Target: EF-hand domain-containing protein from Trametes: MSFYLKHRNFKVMASIFKISTGDRHSIRWEDFVHTMSALGFRYSTNKGSQRTFKPRRSELKPNFRCHEERQLDAYRQDVIAPKLTAHFGWTASSFKLKQ
Starting binder, a nanobody, numbered sequentially along the chain: QVQLQESGGGLVQPGGSLRLSCIASGRISDIILIGWFRQVPGKERTFVSGIDLRDGSTYYVNSVKGRFTISRDRAKNTVYLQMNSLKPEDTAVYYCAALDSETSDFYWGQGTQVTVSS

Here is the predicted structure of the unmutated complex.
């Protein structure tokens, strides 16, 4: 149910799901990809700027697709969060900082 | 090719209630979530609530938990948002949104205005 993430990856998910106190921060695309890899996803390219995150364990979870952005600003994160929730059941409570 | 039609918006005093409806039609087979976003002038749309069509799980943004309830009438292909204890900050255009699992894109309704003011 919960993922225990190292600080680098936790910061990404904490921003997307508003886990941390204070202001949200912009996320570099590379950091988002790194975090998704740590969560068990393979990253691949498609046509144009479309990108696909495929579960390494094909446990009937659908692929997640989105367009690559240099930075994910607050608005993009607010659109991405419910997509991740719908695809994978993730919420703010799904992520914990690994001690 | 899913089509969404919202209804139920209106003017209400603080503390009041409204119930929004979203009727889904067309191709629903790839839709995994139907939910609600809201938008105030000059700002982007933000997620409010959603219901997973596969297992019935419900999701809420923290600012509406305990006040809003999302539900589904499977027979009518309709999703409802019961909004209780309304506050002025809930004032917005509310959009029904359907998430396509294949594209990971939202389809949007036309929106319904909710205004909370004394």
């Amino acid at each position: 149910m919960s993922f225990y993430l190292k600080h680098r990856n936790f910061k990404v998910m904490a921003s997307i799901f508003k886990i941390s106190t204070g202001d949200r921060h912009s996320i570099r695309w590379e950091d988002f990809v790194h975090t998704m890899s740590a969560l068990g996803f393979r990253y691949s390219t498609n046509k144009g700027s479309q990108r696909t995150f495929k579960p390494r364990r094909s446990e009937l979870k659908p692929n997640f697709r989105c367009h690559e952005e240099r930075q994910l600003d607050a608005y993009r994160q607010d659109v991405i969060a419910p997509k991740l929730t719908a695809h994978f059941g993730w919420t703010a409570s799904s992520f914990k900082l690994k001690q | 090719q899913v089509q969404l039609q919202e209804s139920g918006g209106g003017l209400v005093q603080p503390g009041g209630s409204l119930r929004l409806s979203c009727i889904a039609s067309g191709r629903i087979s790839d839709i995994i979530l139907i939910g609600w976003f809201r938008q105030v002038p000059g700002k982007e749309r933000t997620f409010v609530s959603g219901i997973d069509l596969r297992d019935g799980s419900t999701y809420y943004v923290n600012s509406v938990k305990g006040r809003f309830t999302i539900s589904r009438d499977r027979a009518k292909n309709t999703v409802y948002l019961q909004m209780n204890s309304l506050k002025p900050e809930d004032t917005a255009v509310y959009y029904c949104a359907a998430l396509d699992s294949e594209t990971s894109d939202f389809y949007w309704g036309q929106g319904t205005q909710v205004t909370v003011s004394s």
Every structure here is a computer model, and every binding effect is a prediction scored from such models, not a laboratory measurement.

Problem: The starting nanobody serves as the first reference. Its E102, in CDR3, makes a backbone H-bond to the target's R65. Step 1 applies the substitution E102D, which keeps the negative charge on a shorter side chain. What happens?

Solution: The predicted effect is neutral, so the reference stays as it is. D102 keeps the backbone H-bond and adds a salt bridge with R65. Opposite charges explain the new contact, but the contacts don't explain why it brings no predicted gain.

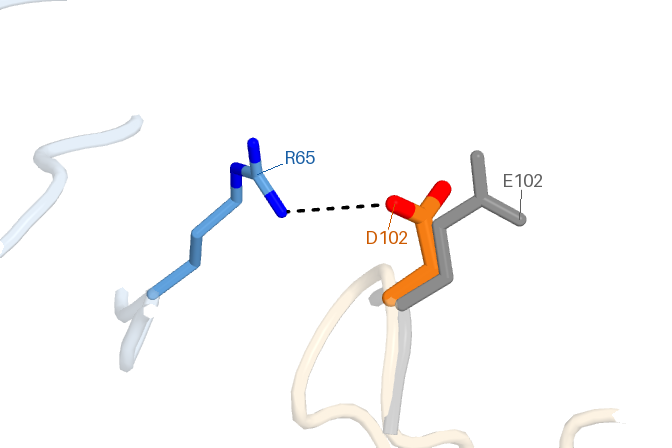
E102D beside the target's R65, with the old side chain in gray, the new one in orange and the target's residues in blue. Here and below, any dashes link polar atoms that lie close in one sampled model; only those that persist from model to model count as bonds in the text.

Problem: Step 2 combines L99I and S104D, both in CDR3. L99 packs against the target's K83 and H87. S104 is busier: it packs on F64 and R65, its side chain H-bonds to the backbone of R65 and to H87, and its own backbone H-bonds to K83. Do the two substitutions help?

Solution: The predicted effect is strongly negative, and the reference is kept. The model no longer settles on a reliable binding pose, so there are no new contacts to read. Aspartate puts a negative charge where a small neutral side chain sat, which may be part of the trouble, but the pair can't be separated.

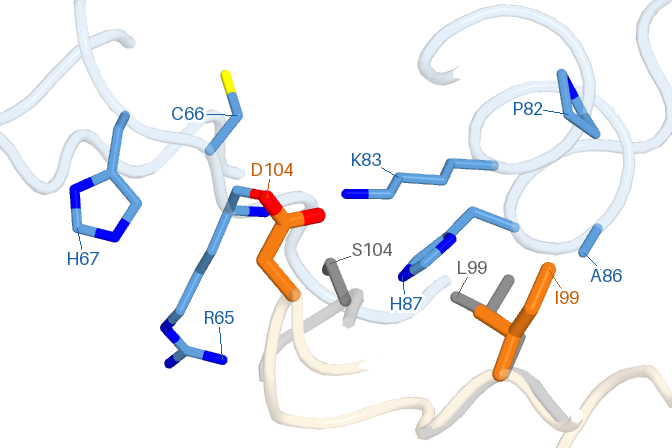
S104D and L99I laid onto the earlier design's pose, near the target's R65, K83, A86 and H87.

Problem: Step 3 makes E102W and S104Y together. E102 offers its backbone H-bond to the target's R65, and S104 holds the same contacts with F64, R65, K83 and H87 as before. Can two large aromatics take over?

Solution: No; the model predicts a large negative effect and gives no trustworthy pose. The reference is unchanged. Both side chains are much bulkier than those they replace, so crowding is a plausible cause, though which one matters more is unknown.

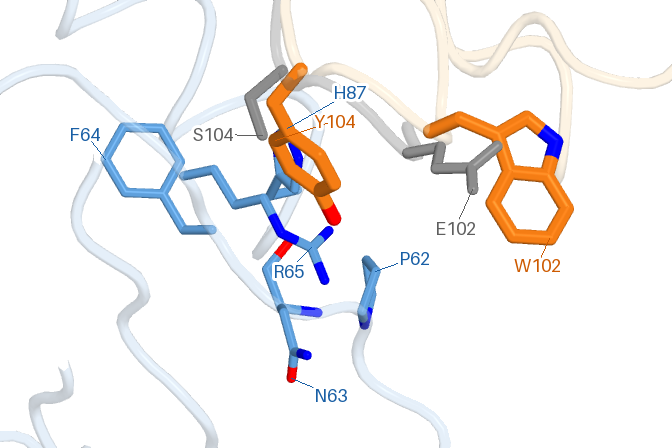
S104Y and E102W laid onto the earlier design's pose, near the target's P62, N63, F64, R65 and H87.

Problem: Step 4 is a single substitution in CDR2, Y59L. Y59 packs on the target's T85. What does a smaller, aliphatic side chain do there?

Solution: The predicted effect is positive, and L59 is carried forward into the reference. L59 still packs on T85. Since the listed contact is the same before and after, it doesn't account for the gain.

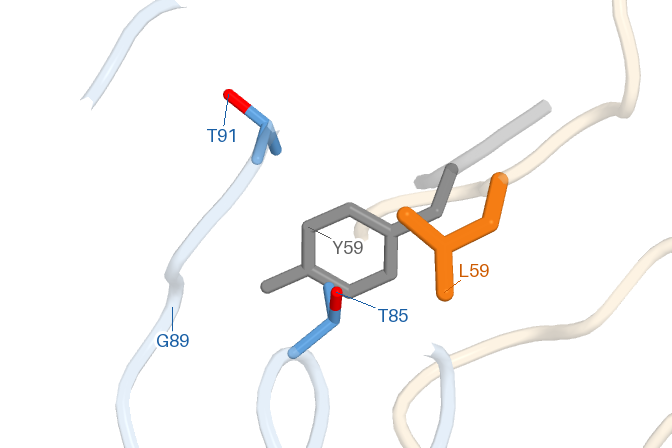
Y59L beside the target's T85, G89 and T91.

Problem: Step 5 tests S101H in CDR3. S101 only grazes the target's N63 and H87. Would a larger ring do more?

Solution: The predicted effect is negative, and S101 stays. H101 does pack on the target's P62, so a fuller contact at this position isn't enough in itself. The extra bulk may cost more than the contact returns.

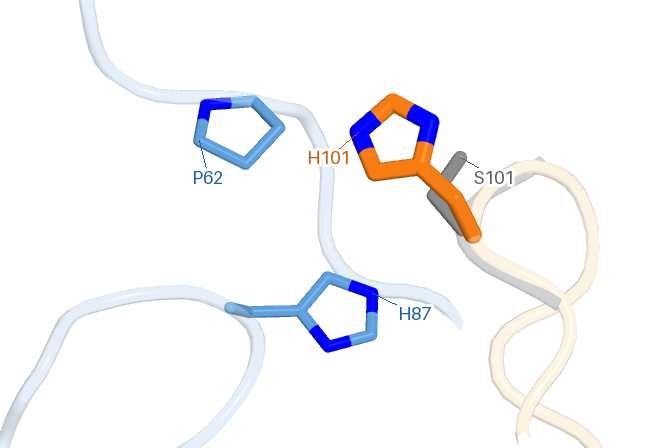
S101H beside the target's P62 and H87.

Problem: Step 6 changes L99 alone, to asparagine (L99N). L99 packs on the target's K83 and H87. Does a polar side chain serve as well?

Solution: It doesn't: the predicted effect is strongly negative, the pose becomes unreliable, and the reference keeps L99. With only one substitution made, the loss belongs to it. Asparagine is polar and probably a poor substitute for leucine's greasy packing.

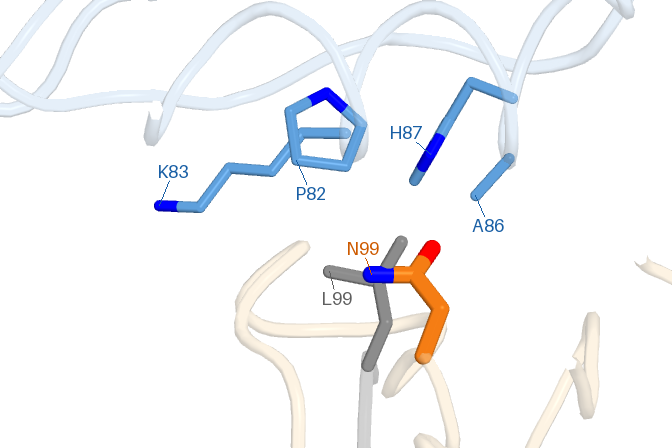
L99N near the target's P82, K83, A86 and H87.

Problem: Step 7 brings R54Q, T103I and D105K. The side chain of R54, in CDR2, H-bonds to the backbone of the target's A86. In CDR3, T103 lightly touches Q50 and R65, and D105 lightly touches K83. What does the trio do?

Solution: The predicted effect is negative, and all three are dropped. The nanobody sits differently on the target: Q54 now brushes Q50 and H67, while I103 and K105 have no steady contact. K105 would bring a positive charge towards the positive K83, one likely problem, but the three effects can't be divided.

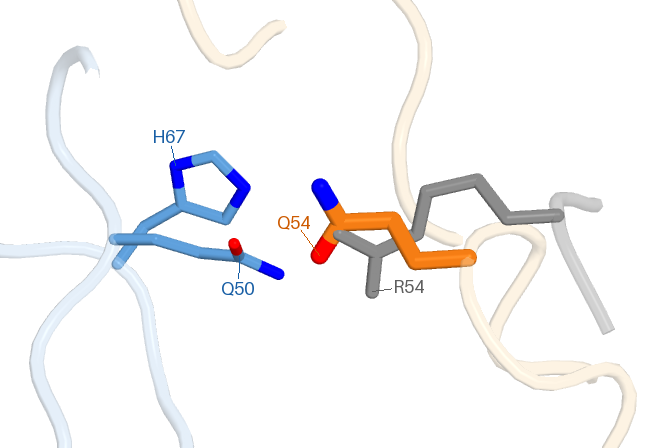
R54Q near the target's Q50 and H67, with the old binder laid onto the new pose.

Problem: Step 8 pairs D52K in CDR2 with L99S in CDR3. D52 makes only slight contact with the target's A86; L99 packs on K83 and H87. What follows?

Solution: A strongly negative effect is predicted, with no dependable pose, and the reference stands. Serine is small and polar, so it likely gives up much of leucine's packing. That agrees with the result for L99N, although D52K may contribute too.

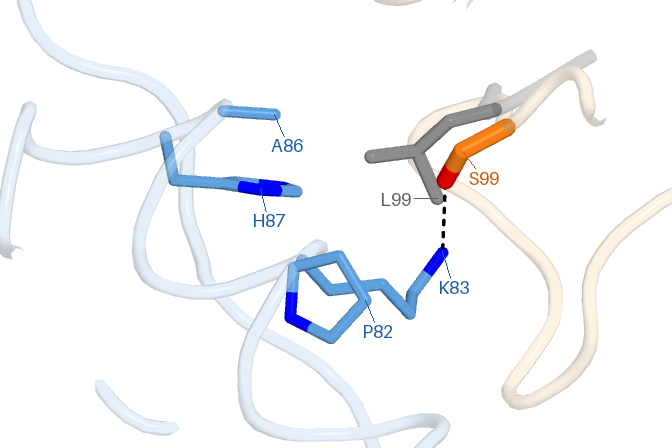
L99S near the target's P82, K83, A86 and H87.

Problem: Step 9 joins I32Y in CDR1 to S101H and S104G in CDR3. I32 packs on the target's A86 and H87, S101 grazes N63 and H87, and S104 has its packing and H-bonds around F64, R65, K83 and H87. How does the combination fare?

Solution: Badly: the predicted effect is strongly negative, no pose can be relied on, and nothing is carried forward. Glycine has no side chain, so it can't make the side-chain H-bonds of S104. That is a likely factor among three.

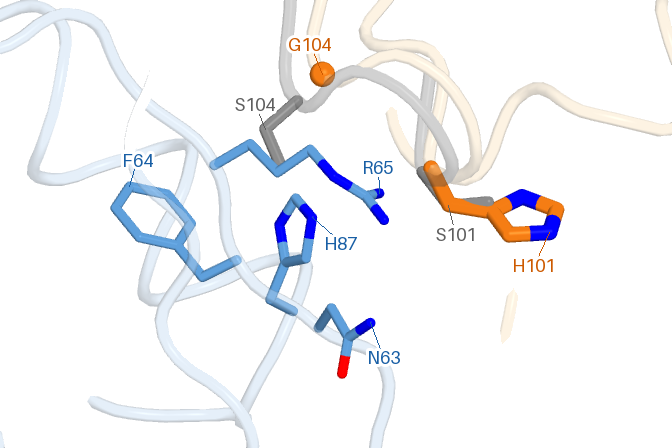
S104G and S101H laid onto the earlier design's pose, near the target's N63, F64, R65 and H87.

Problem: Step 10 makes S101R, E102D and S104A. S101 touches the target's N63 and H87 lightly, E102 has its backbone H-bond to R65, and S104 again binds F64, R65, K83 and H87. Does alanine, so close to serine in size, get by?

Solution: The trio's predicted effect is strongly negative, without a credible pose, and the reference is retained. E102D was neutral by itself in step 1, which points to the other two. Alanine lacks the hydroxyl that serine uses for H-bonds, but S101R could be just as responsible.

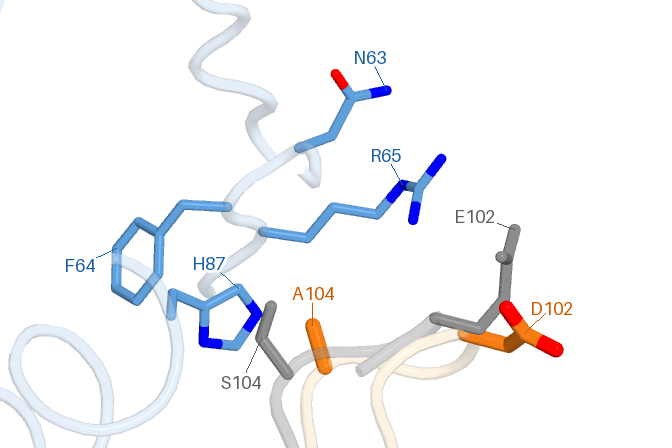
S104A and E102D near the target's N63, F64, R65 and H87.

Problem: Step 11 combines I32Y, T103L and S104H. I32 packs on the target's A86 and H87, T103 lightly touches Q50 and R65, and S104 has its usual contacts with F64, R65, K83 and H87. Can histidine, which is able to H-bond, stand in for serine?

Solution: Not in this company. The predicted effect is strongly negative, the model finds no convincing pose, and the reference is untouched. Histidine is much larger than serine, so a poor fit is likely, but the other two substitutions cloud the picture.

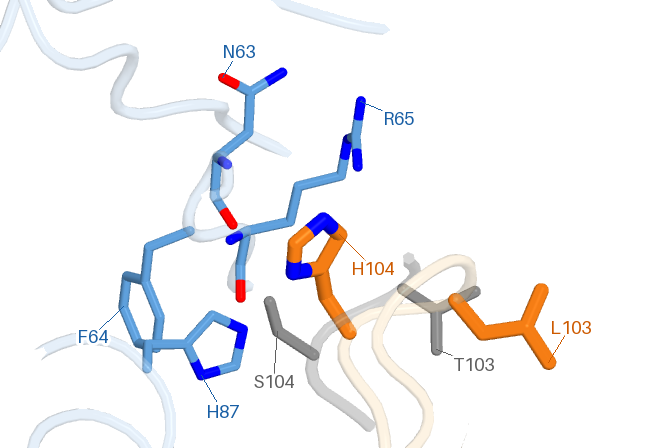
S104H and T103L laid onto the earlier design's pose, near the target's N63, F64, R65 and H87.

Problem: Step 12 applies S101H, S104E and F106W, all in CDR3. S101 grazes the target's N63 and H87, S104 packs and H-bonds across F64, R65, K83 and H87, and F106 packs on V79, P82 and K83. What is the result?

Solution: The prediction is strongly negative, with the pose lost, so the reference remains. S101H was already unfavorable alone, though less severely. Glutamate adds both size and charge at position 104, which probably suits the site poorly; the part played by F106W is unclear.

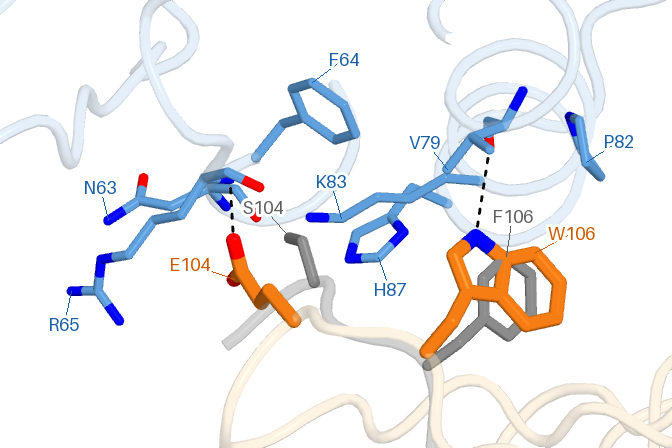
S104E and F106W near the target's N63, F64, R65, V79, P82, K83 and H87.

Problem: Step 13 pairs E102W with F106Q. E102 makes the backbone H-bond to the target's R65, and F106 packs on V79, P82 and K83. Can a polar side chain replace the phenylalanine?

Solution: The pair has a strongly negative predicted effect and no firm pose, and neither substitution is kept. Glutamine is polar and not aromatic, so it likely packs less well beside V79 and P82. The bulky W102 may share the blame.

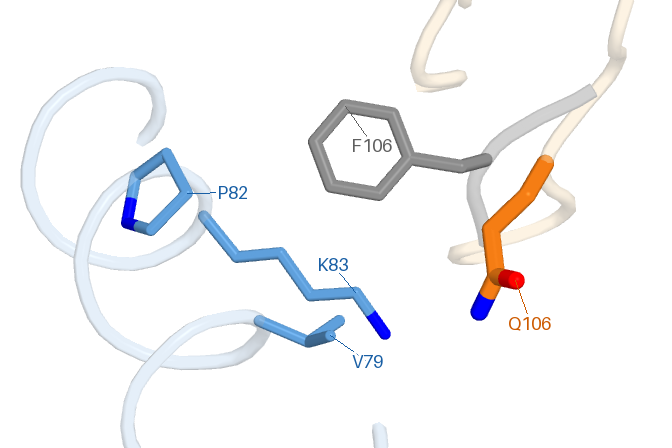
F106Q laid onto the earlier design's pose, near the target's V79, P82 and K83.

Problem: Step 14 makes I32A, S101W and S104F. I32 packs on the target's A86 and H87, S101 touches N63 and H87 lightly, and S104 engages F64, R65, K83 and H87. Does trading one greasy side chain down and two small ones up pay off?

Solution: It doesn't. The predicted effect is strongly negative, the pose can't be trusted, and the reference holds. Phenylalanine can't make the H-bonds of serine's side chain, a probable cost, though no single substitution can be singled out.

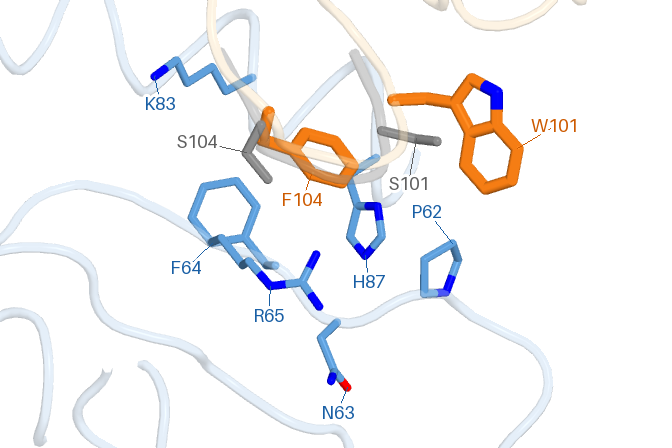
S104F and S101W near the target's P62, N63, F64, R65, K83 and H87.

Problem: Step 15 combines D30N in CDR1 with S101G in CDR3. D30 has no steady contact with the target, and S101 only grazes N63 and H87. Can such quiet positions matter?

Solution: They can: the predicted effect is positive, and N30 and G101 both join the reference. N30 still touches nothing steadily, and G101 grazes the same two residues. Elsewhere, the binder's F37 now packs on the target's V79. These small differences don't clearly explain the gain or show which substitution earns it.

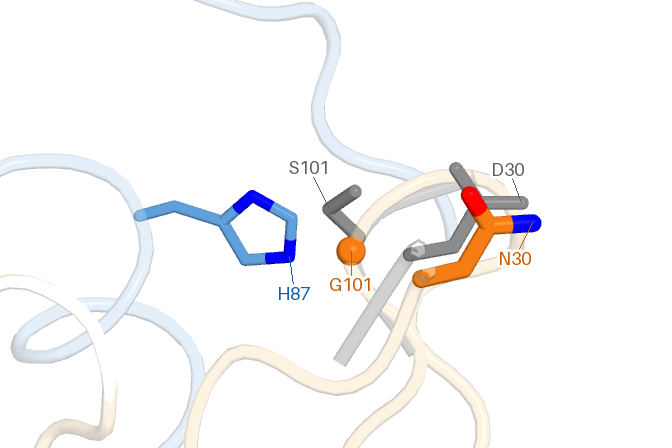
S101G and D30N, with the target's H87.

Problem: Step 16 makes L33F, S57N and G101A. L33, in CDR1, packs on the target's A86; S57 has no steady contact; G101 lightly touches N63 and H87. What does the larger aromatic at 33 bring?

Solution: The predicted effect is strongly negative, and all three are set aside. F33 still packs on A86, N57 touches nothing steadily, and A101 lightly meets P62, N63, R65 and H87. The pose shifts, however: I32 moves its packing from A86 to P62, and E44 trades packing on Y75 for a salt bridge with K18. Phenylalanine's extra size may drive the shift.

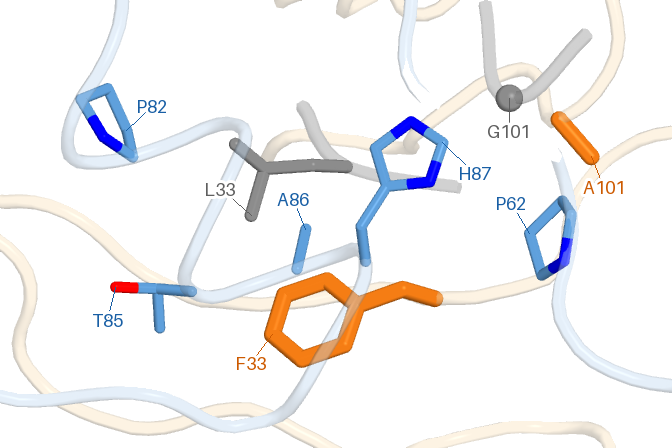
G101A and L33F near the target's P62, P82, T85, A86 and H87.

Problem: Step 17 tests L33F alone. L33 packs on the target's A86. Is this substitution unfavorable without its companions?

Solution: Yes, the predicted effect is again strongly negative, and L33 stays in the reference. F33 keeps A86, but the pose shifts; I32 leaves A86 for P62, and E44 loses Y75. The larger ring by itself seems enough to disturb this version of the interface.

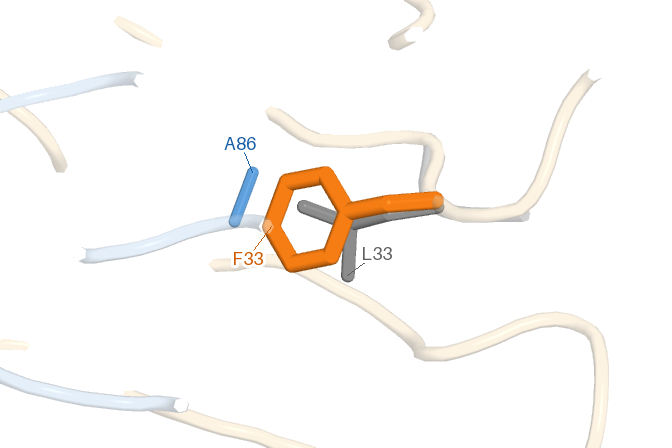
L33F beside the target's A86, with the old binder laid onto the new pose.

Problem: Step 18 joins L33F to L59Y and G101A. L33 packs on the target's A86, L59 on T85, and G101 grazes N63 and H87. Does the company change the verdict on F33?

Solution: It does: the predicted effect is positive, and F33, Y59 and A101 all enter the reference. F33 packs on A86, Y59 reaches T85, G89 and T91, and A101 packs on P62. R54 also gains an H-bond to the backbone of H87. Tyrosine's larger ring likely helps the shifted pose hold, but the gain belongs to the set.

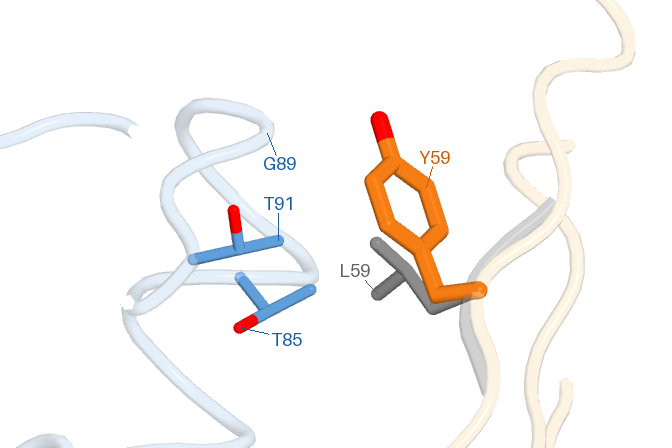
L59Y near the target's T85, G89 and T91, with the old binder laid onto the new pose.

Problem: Step 19 makes Y59Q, L99K and S104L. Y59 packs on the target's T85, G89 and T91, L99 on A86 and H87, and S104 on F64, R65 and H87, with its H-bonds to R65, K83 and H87. What happens?

Solution: The predicted effect is strongly negative, the pose is no longer reliable, and the reference stays. K99 would place a positive charge near the target's K83, a likely source of repulsion, but three substitutions change at once.

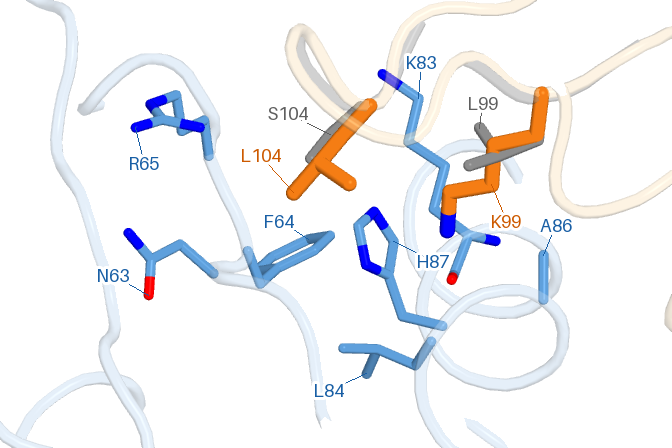
S104L and L99K laid onto the earlier design's pose, near the target's N63, F64, R65, K83, L84, A86 and H87.

The best design overall is therefore the one from step 18, with a predicted effect strongly positive relative to the start. It differs there by D30N, L33F and S101A; position 59 is tyrosine again.
Final design: QVQLQESGGGLVQPGGSLRLSCIASGRISNIIFIGWFRQVPGKERTFVSGIDLRDGSTYYVNSVKGRFTISRDRAKNTVYLQMNSLKPEDTAVYYCAALDAETSDFYWGQGTQVTVSS

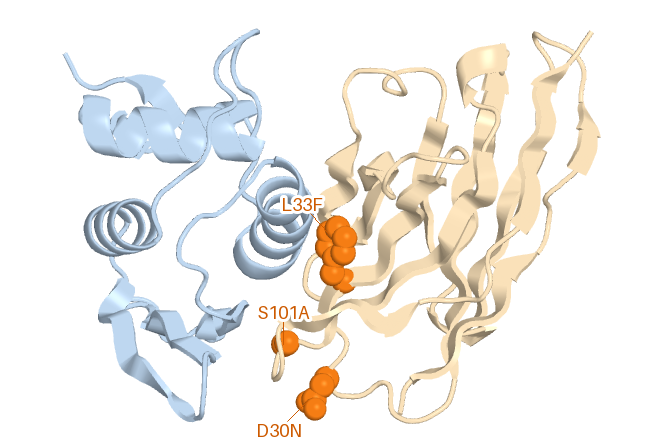
The whole final complex, with the target in pale blue, the binder in pale orange and the side chains that differ from the start as orange spheres.

What does this target want from a binder? The predictions favor a greasy leucine at 99 against A86 and H87: asparagine fails there alone, and isoleucine, serine and lysine fail in combinations. They favor serine at 104, small and able to H-bond with R65 and H87; all eight replacements fail, though always alongside other substitutions. Position 101 seems to want something small, since histidine hurts alone while glycine and alanine appear in improved sets. At 102 either acid is tolerated, and tryptophan appears only in failures. Phenylalanine at 106 packs on P82 and K83, and neither tryptophan nor glutamine succeeds in its place, again in mixed company. R54, which H-bonds to the backbone of A86 and H87, and D105, which forms a salt bridge with K83, look worth keeping, on the evidence of one combined step. Positions 33 and 59 are best judged together: F33 is unfavorable beside L59 but part of a gain with Y59 and A101. Above all, avoid bulk or charge at 104, polar side chains at 99, and added positive charge near K83.